A binder for this site on the large ribosomal subunit protein eL18, from Candidatus Marsarchaeota group 2, faces a mixed chemical problem. A helix exposes tryptophan, leucine and isoleucine right beside basic side chains, with an acidic helix and a loop close by. Covering the greasy surface is favorable, but any charge stripped of water along the way needs a new partner.

The target sequence is: MRRTGPTNIWLRLLASRLIKYSNIYKCKVWRRIATDLLKPSRQRVAVNLSLIERSTAGGLTVIVPGSVLGSGQLSKPVKIAAYRFSATAKRKIIEAGGQALTLDELLEQNPKGKGVIILR

The starting binder is a nanobody: EVQLVESGGGLVQPGRSLTLSCAASGFTSSLDPDGWYRQAPGKQRELVAAITIDVEYYADSVKGRFTISRDNAKNSIYLQMNSLRPEDTALYYCARNRSVNYDEEDFVWGQGTQVTVSS

The predicted pose of the binder on its target:
């Protein structure tokens, strides 16, 4: 048993589903996201909207394998999937006409992982 | 808004079975993760079983005895509890994650149904 693995069972279930989809659809993106999420919580990424704004051309779905924080602004609608959103981030995403998705929702919509970028 | 109502609890003898039901009302989705938690007196609430669209989880203490299931047409979640033991005595809650976060504080919770297993 790993001493420092995640204690949140819901996170473990999400990671298991990501790995399953990676195997079924031959999409390494999902396995990479699962690996990032299974790190101890102090090592998980946090990405502000400012990074998303400057990193995103329209049409791509952004995946953050961690938290999305509310610093910055979005000038266009962006579909963003993450493990966690701050309340400010969620509000700004919706106000810009975008979508904040769970990773489970993204897997159902886009199991083959097409048109995505991972931000860290 | 989503509301959850548990039913099916009661007093049973060790070794017997119960089926708990959780009826959800309001807007729900077949993608929403669901779980059954329990809390014994003086103990912290613990996750007993969980179901997502294609993955099930069971706590080690209930594996092989409990089965979680979901009927999306009836908007209901069930916990089949077999071979009940006195240590299964607890208030059982269903919970549904209706947020974009996986924090239990953001889940929708029912009021709970009491299960008491005593000889």
């Amino acid at each position: 048993m790993r001493r420092t693995g995640p204690t949140n069972i819901w996170l473990r279930l999400l990671a298991s589903r990501l790995i399953k989809y990676s195997n079924i659809y031959k999409c390494k993106v999902w396995r990479r996201i699962a690996t990032d999420l299974l790190k101890p919580s102090r090592q998980r990424v946090a990405v502000n909207l400012s990074l998303i704004e400057r990193s995103t051309a329209g049409g791509l779905t952004v995946i953050v394998p961690g938290s999305v924080l509310g610093s910055g602004q979005l000038s266009k609608p962006v579909k963003i999937a993450a493990y966690r959103f701050s309340a400010t981030a969620k509000r700004k995403i919706i106000e810009a006409g975008g979508q904040a998705l769970t990773l489970d929702e993204l897997l159902e919509q886009n199991p083959k992982g097409k048109g995505v970028i991972i931000l860290r | 808004e989503v509301q959850l109502v548990e039913s099916g609890g009661g007093l049973v003898q060790p070794g017997r079975s119960l089926t708990l039901s959780c009826a959800a009302s309001g807007f729900t989705s077949s993608l929403d993760p669901d779980g059954w938690y329990r809390q014994a007196p003086g103990k912290q609430r613990e996750l007993v079983a969980a179901i997502t669209i294609d993955v099930e989880y069971y706590a080690d203490s209930v594996k092989g005895r409990f089965t979680i299931s979901r009927d999306n047409a009836k908007n209901s979640i069930y916990l089949q509890m077999n071979s009940l033991r006195p240590e299964d005595t607890a208030l059982y809650y269903c919970a549904r994650n209706r947020s974009v976060n996986y924090d239990e504080e953001d889940f929708v919770w029912g009021q709970g149904t009491q299960v008491t297993v005593s000889s």

Numbering runs sequentially along each chain and follows no antibody scheme. All the structures and binding effects here, however plausible, are computed and not measured. Each mutant is made from, and compared with, the best design so far, called the incumbent. Residues belong to the binder unless marked as the target's.

## Mutant 1: positions 103 and 107

The edits are Asp103 to Thr and Phe107 to Leu, both in CDR3. Asp103 forms a salt bridge with target Arg84, and Phe107 rests on target Trp10. The pair is predicted to be tolerated, and the starting design stays the incumbent. Leu107 still meets the tryptophan, while Thr103 only grazes the target, so the salt bridge seems dispensable.

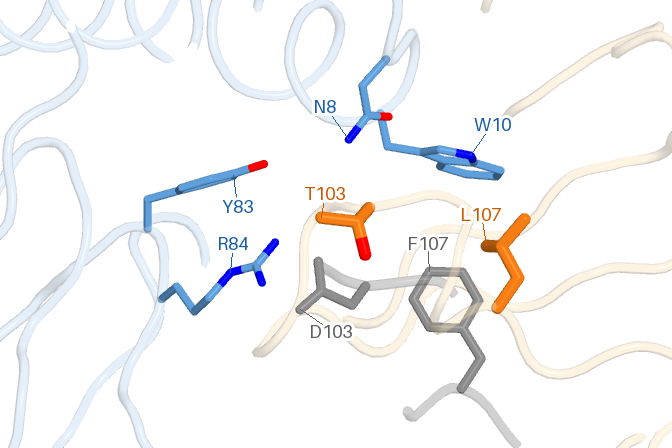
Asp103 to Thr and Phe107 to Leu near target Trp10, Tyr83 and Arg84, with old side chains gray, new ones orange and target residues blue. Dashes in these pictures mark polar contacts in a single prediction; only those that persist from model to model count as bonds in the text.

## Mutant 2: positions 54 and 107

Asp54 to Val replaces a CDR2 carboxylate paired with target Arg17 and Lys20, and Phe107 to Val replaces the ring on target Trp10. This mutant is less likely to bind, by the model. It cannot be placed reliably on the target. Losing the salt bridges is a plausible cause, but the smaller side chain at 107 may also matter.

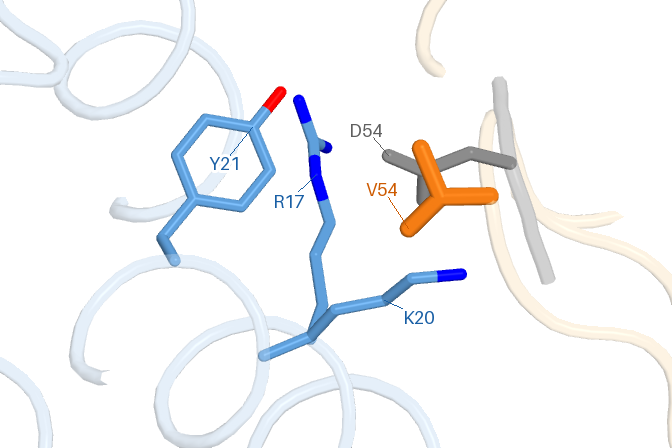
Asp54 to Val beside target Arg17, Lys20 and Tyr21.

## Mutant 3: positions 53 and 102

Ile53 to Glu comes with Tyr102 to Arg. Ile53 touches target Arg17 and Glu108. Tyr102 lies among target Trp10, Leu14, Tyr83 and Thr102 and hydrogen-bonds to target Asp104. The mutant comes out behind in the prediction, with no dependable pose. Both edits put charge where neutral side chains packed, and either could be responsible.

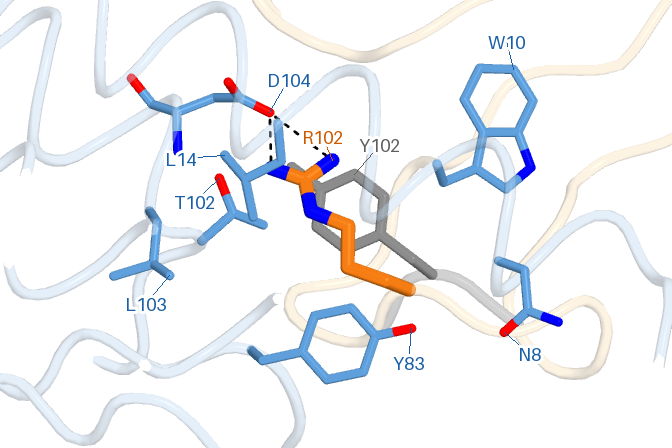
Tyr102 to Arg among target Trp10, Leu14, Tyr83, Thr102 and Asp104.

## Mutant 4: positions 100 and 107

The edits are Val100 to Gly and Phe107 to Gln. The valine contacts target Phe85 and Thr102, and the phenylalanine target Trp10. The modelled interaction is about as strong as before, and the incumbent stays. Gln107 keeps the tryptophan contact, suggesting that a ring is optional there. Gly100 hardly reaches the target, and Asn101 loses its hydrogen bond to the backbone of target Phe85.

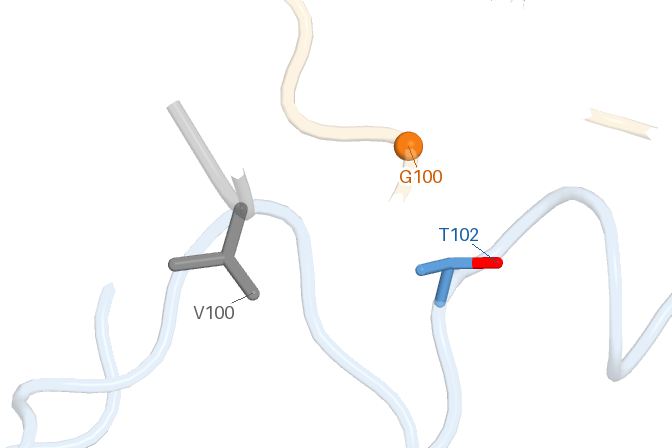
Val100 to Gly near target Thr102, with the old binder laid onto the new pose.

## Mutant 5: position 100

Val100 to Gly now comes alone, removing the side chain that meets target Phe85 and Thr102. The mutant comes out level in the prediction and is not kept. New polar contacts appear, including a salt bridge from Asp106 to target Arg84. Either the valine contributes little, or the loop adjusts enough to compensate.

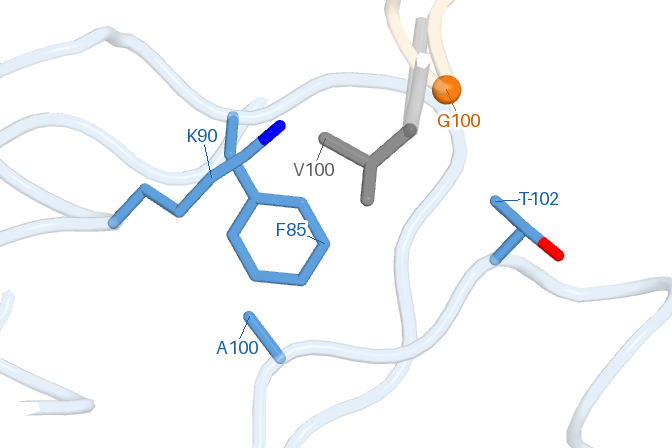
Val100 to Gly with target Phe85, Lys90, Ala100 and Thr102.

## Mutant 6: positions 100 and 103

Val100 to Gly is joined by Asp103 to Thr, altering the contacts with target Phe85 and Thr102 and the salt bridge to target Arg84. Predicted binding is essentially unchanged, so the incumbent remains. Both new residues merely brush the target, while the Ser99 backbone gains a hydrogen bond to target Lys90. Neither original side chain appears essential.

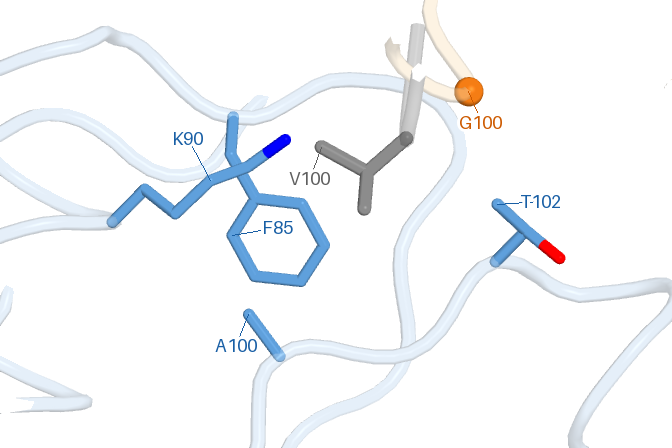
Val100 to Gly in this double mutant, near target Phe85, Lys90 and Thr102.

## Mutant 7: position 102

Tyr102 to His changes the ring that sits among target Trp10, Leu14 and Tyr83 and bonds to target Asp104. This single edit is predicted to be damaging. The pose is uncertain, but histidine is shorter and more polar than tyrosine, so it probably cannot both fill the space and reach the carboxylate.

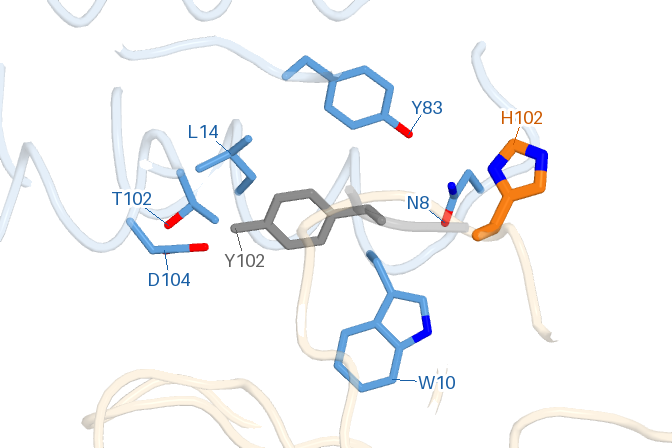
Tyr102 to His, laid onto the earlier pose, with target Trp10, Leu14, Tyr83 and Asp104.

## Mutant 8: positions 100 and 101

Val100 to Trp accompanies Asn101 to Asp. Val100 meets target Phe85 and Thr102, while Asn101 leans on target Arg84 and hydrogen-bonds to the backbone of target Phe85. The mutant is expected to be a weaker binder, and no trustworthy pose emerges. The indole may be too bulky, or the amide may be missed as a hydrogen-bond donor.

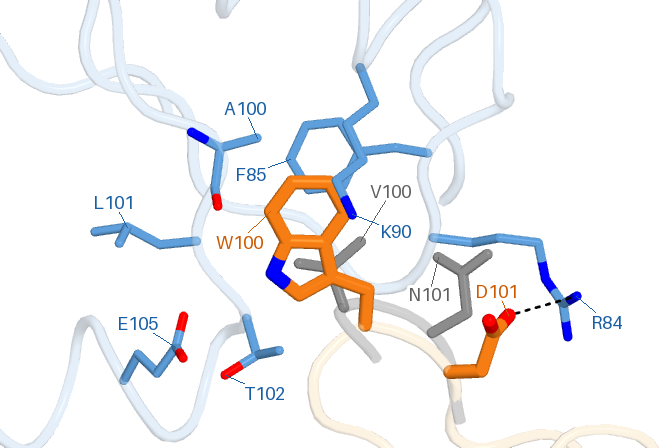
Val100 to Trp and Asn101 to Asp near target Arg84, Phe85 and Thr102.

## Mutant 9: positions 52 and 102

Thr52 to Pro alters a contact with target Leu13, and Tyr102 to Phe removes the hydroxyl that bonds to target Asp104. The modelled interaction gets weaker, and the binder's placement is unresolved. It is tempting to blame the hydroxyl, but proline also restricts the backbone and could distort CDR2.

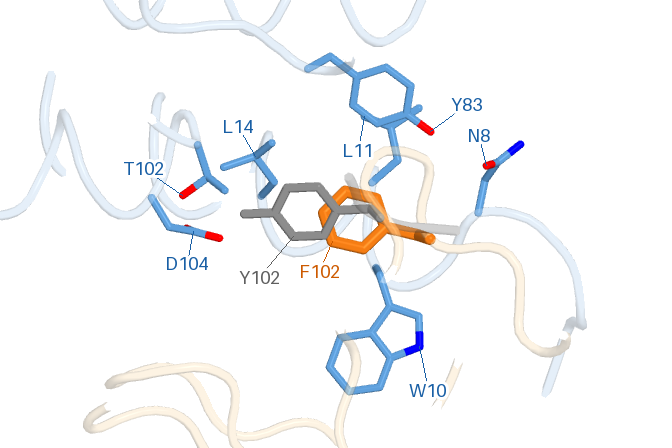
Tyr102 to Phe among target Trp10, Leu14, Tyr83 and Asp104.

## Mutant 10: positions 34 and 52

The edits are Asp34 to His and Thr52 to Leu. Asp34 skims target Trp10, and Thr52 touches target Leu13. The mutant is far more likely to bind, by the model, and becomes the incumbent with both edits.

His34 remains marginal, but Leu52 reaches target Leu13, Leu14, Arg17 and Asp104, and Ile53 gains contact with that aspartate. The longer hydrophobic side chain plausibly fills a gap between the two target helices. Removing a charge near the tryptophan could also help, and this mutant does not separate the effects.

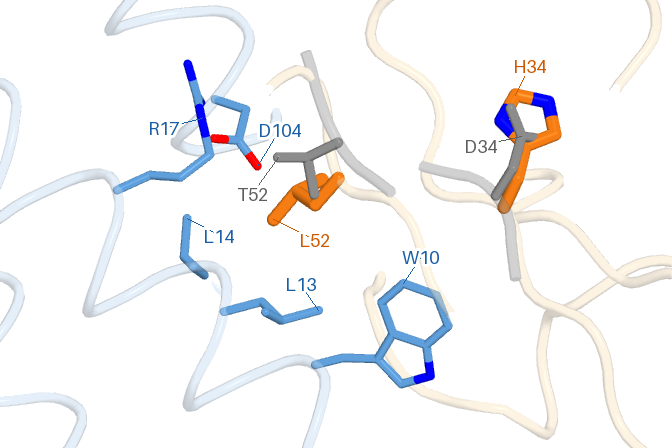
Thr52 to Leu and Asp34 to His with target Trp10, Leu13, Leu14, Arg17 and Asp104.

## Mutant 11: position 55

Val55 to Trp enlarges a CDR2 residue lying against target Leu13 and Arg17. The mutant comes out far behind in the prediction. Trp55 meets target Arg17 and Lys20, but Leu52 loses target Leu14 and Arg17, and Asp54 loses a hydrogen bond to target Tyr21. The large ring seems to lever its neighbors off the helix.

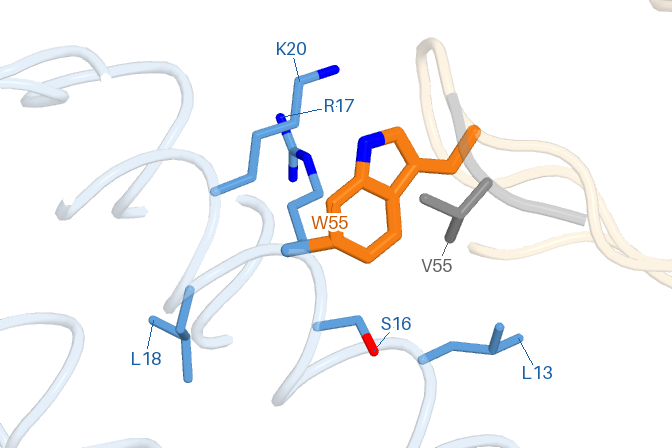
Val55 to Trp beside target Leu13, Ser16, Arg17 and Lys20.

## Mutant 12: position 54

Asp54 to Leu replaces the group that pairs with target Arg17 and Lys20 and hydrogen-bonds to target Tyr21. The edit is predicted to be damaging. Leu54 still touches the tyrosine and bonds to the lysine through its backbone, but the salt bridges vanish, and Leu52 trades target Leu14, Arg17 and Asp104 for target Trp10. The charge probably both suits this basic patch and positions the loop.

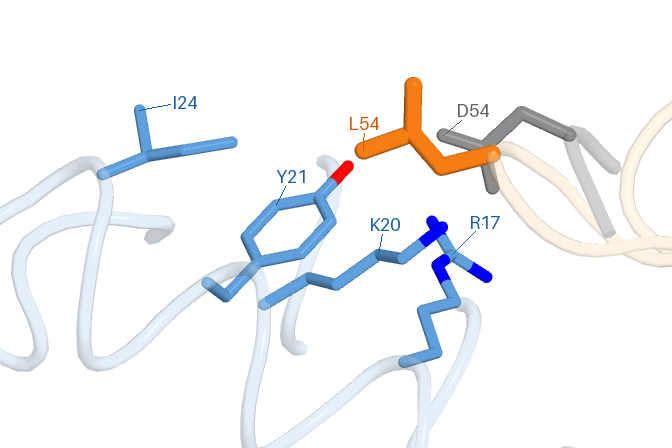
Asp54 to Leu with target Arg17, Lys20 and Tyr21.

## Mutant 13: positions 100 and 101

Val100 to Gly and Asn101 to Ser shorten two neighbors. The valine touches target Phe85, Leu101 and Thr102, and the asparagine engages target Arg84 and the backbone of target Phe85. The edits are predicted to be tolerated, though they are not carried forward. Only glancing contacts remain at both positions, which suggests that this stretch bears little load.

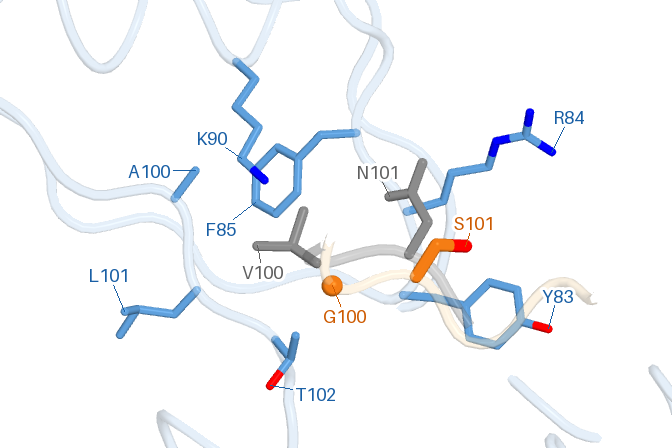
Val100 to Gly and Asn101 to Ser near target Tyr83, Arg84, Phe85 and Thr102.

## Mutant 14: positions 52 and 101

Leu52 to Ile is paired with Asn101 to Asp. Leu52 spans target Leu13, Leu14, Arg17 and Asp104, while Asn101 contacts target Arg84 and Phe85. The modelled interaction gets much weaker.

Ile52 touches only target Trp10 and Leu13, and Asp54 loses its bond to target Tyr21. Asp101 exchanges its hydrogen bond for a salt bridge to target Arg84. Isoleucine branches closer to the backbone and may fit the gap poorly. However, both mutants carrying Asp101 fall behind, so that edit may share the blame.

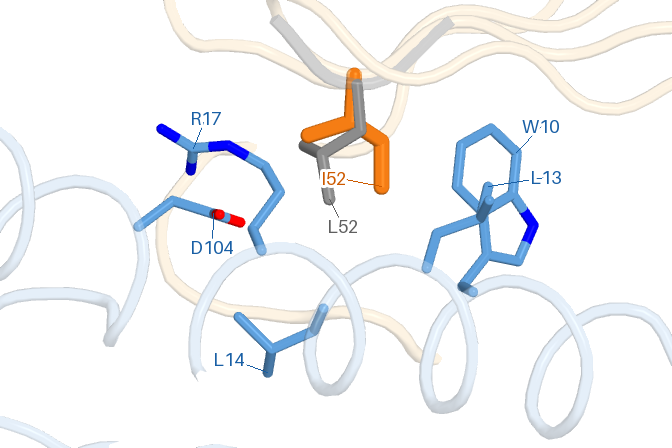
Leu52 to Ile among target Trp10, Leu13, Leu14, Arg17 and Asp104.

## Mutant 15: position 103

Asp103 to Thr, on its own, removes the salt bridge to target Arg84. The edit is predicted to be advantageous and joins His34 and Leu52 in a new incumbent. Thr103 settles against target Tyr83, and Ser99 gains a hydrogen bond to target Lys90. These contacts may be worth more than an ion pair competing with water. The same edit brought no gain in mutants 1 and 6, so its value apparently depends on the surrounding sequence.

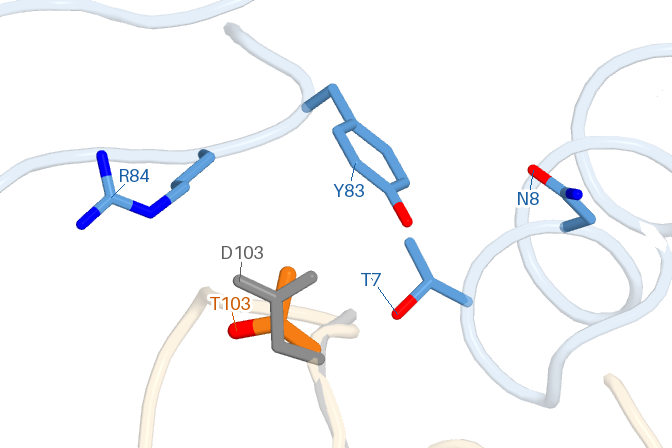
Asp103 to Thr beside target Asn8, Tyr83 and Arg84.

## Mutant 16: positions 31 and 34

Leu31 to Phe and His34 to Ser both lie in CDR1. Leu31 rests on target Glu105 and Glu108, and His34 is at the fringe of target Trp10. The mutant is about as likely to bind, by the model, and the incumbent holds. Phe31 adds target Asp104 and Ser34 stays peripheral. Tyr102 gains contacts while Ser99 and Val100 lose some, so the changes may cancel.

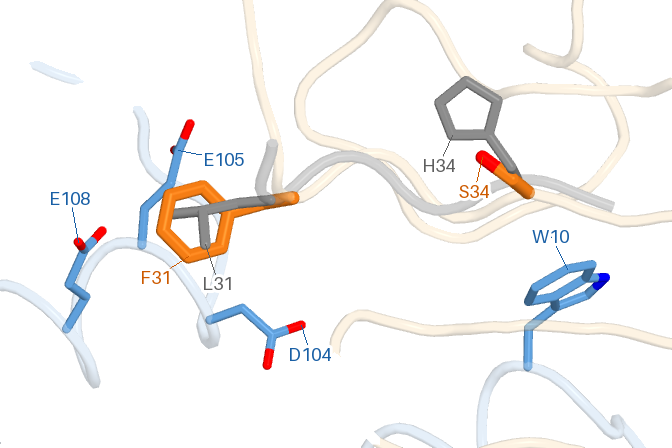
Leu31 to Phe and His34 to Ser with target Trp10, Asp104, Glu105 and Glu108.

## Mutant 17: positions 33 and 102

The edits are Pro33 to Met and Tyr102 to Met. Pro33 lies on target Trp10, while Tyr102 contacts target Tyr83 and Thr102 and bonds to target Asp104. The mutant is expected to be a much weaker binder. The pose shifts: Met33 keeps the tryptophan, but Met102 moves to target Arg84. This fits an anchoring role for the tyrosine, although losing proline's rigidity may contribute.

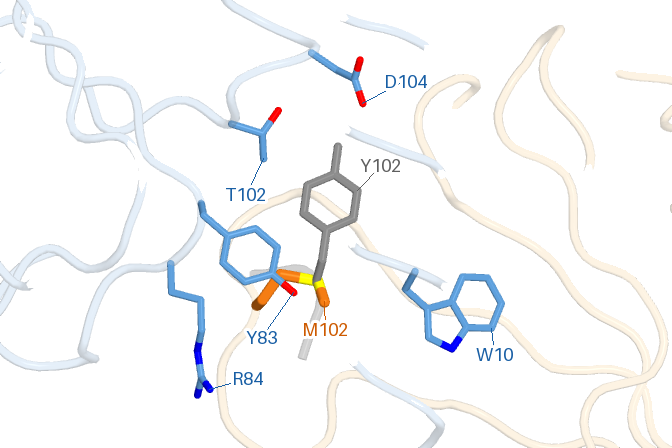
Tyr102 to Met with target Tyr83, Arg84, Thr102 and Asp104.

## Mutant 18: positions 31 and 99

Leu31 to Asn changes the residue on target Glu105 and Glu108, and Ser99 to Gly removes the hydroxyl bonded to target Lys90. The mutant comes out behind in the prediction. Asn31 finds no lasting partner, Gly99 scarcely meets target Thr102, and Thr103 leaves target Tyr83. Lost packing, the lost hydrogen bond or a looser CDR3 could each explain this.

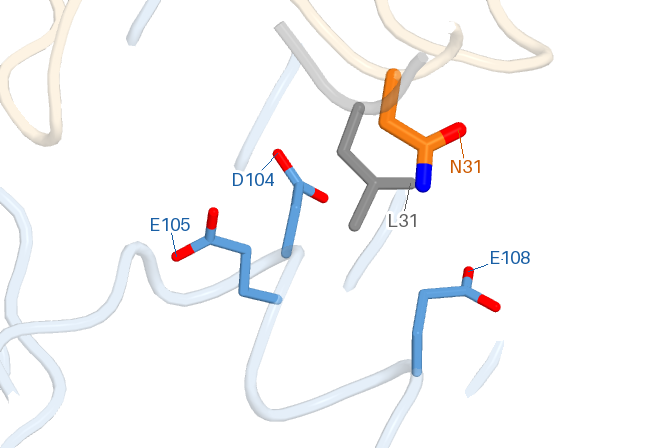
Leu31 to Asn near target Asp104, Glu105 and Glu108.

## Mutant 19: positions 31 and 53

Leu31 to Phe comes with Ile53 to Val. Leu31 touches target Glu105 and Glu108, and Ile53 touches target Arg17 and Asp104. The mutant is expected to be a stronger binder and becomes the incumbent.

Phe31 extends to target Asp104, Val53 keeps the isoleucine's partners, and Tyr102 gains a hydrogen bond to the backbone of target Leu103. Phe31 gave no net gain alongside Ser34, so it cannot take sole credit. The smaller valine may leave room for the ring, or may help independently.

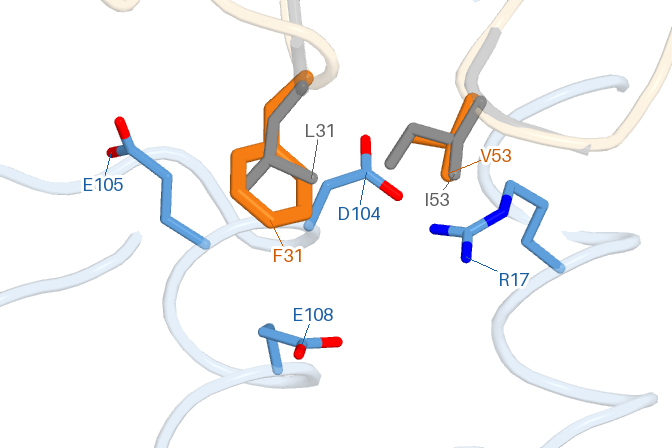
Leu31 to Phe and Ile53 to Val with target Arg17, Asp104, Glu105 and Glu108.

## The resulting design

This last incumbent is the best overall and comes out far ahead of the start in the prediction, with a confidently modelled interface. It carries Leu31 to Phe, Asp34 to His, Thr52 to Leu, Ile53 to Val and Asp103 to Thr.

Its sequence is: EVQLVESGGGLVQPGRSLTLSCAASGFTSSFDPHGWYRQAPGKQRELVAAILVDVEYYADSVKGRFTISRDNAKNSIYLQMNSLRPEDTALYYCARNRSVNYTEEDFVWGQGTQVTVSS

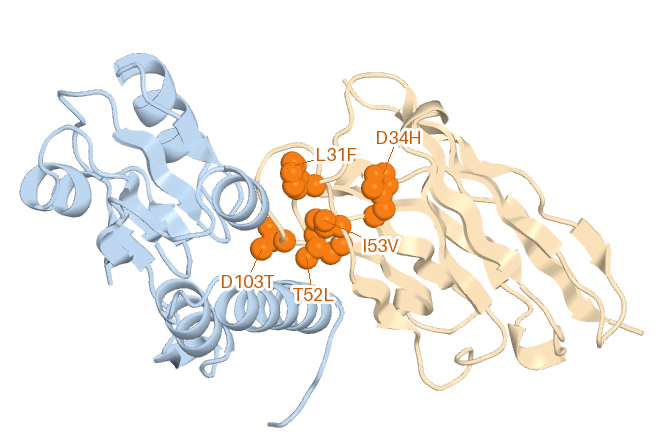
The final complex, with the target pale blue, the binder pale orange and the side chains that differ from the start as orange spheres.

## What this target wants

The predictions favor an interface built on CDR2 and Tyr102. They favor leucine at 52, reaching from target Leu13 and Leu14 across to target Asp104, and a carboxylate at 54 facing target Arg17 and Lys20, with compact hydrophobic residues at 53 and 55. At 102 they favor tyrosine, which combines ring packing with a hydrogen bond to target Asp104. Every mutant replacing it falls behind, although only histidine is tested alone.

Around this core, the favored design lays a large nonpolar side chain at 31 against the acidic helix and places threonine at 103 against target Tyr83. Pro33, Tyr37, Ala50 and Phe107 surround target Trp10. There is some freedom: in the combinations tried, position 100 accepts glycine, 34 and 101 accept serine, and 107 accepts leucine or glutamine.

The predictions argue against a bulky ring at 55 and a hydrophobic replacement at 54. With less certainty, because the edits come in pairs, they also disfavor isoleucine or proline at 52, asparagine at 31 and aspartate at 101. Charge pairing appears valuable at the target's basic helix, but shows no comparable benefit at target Arg84.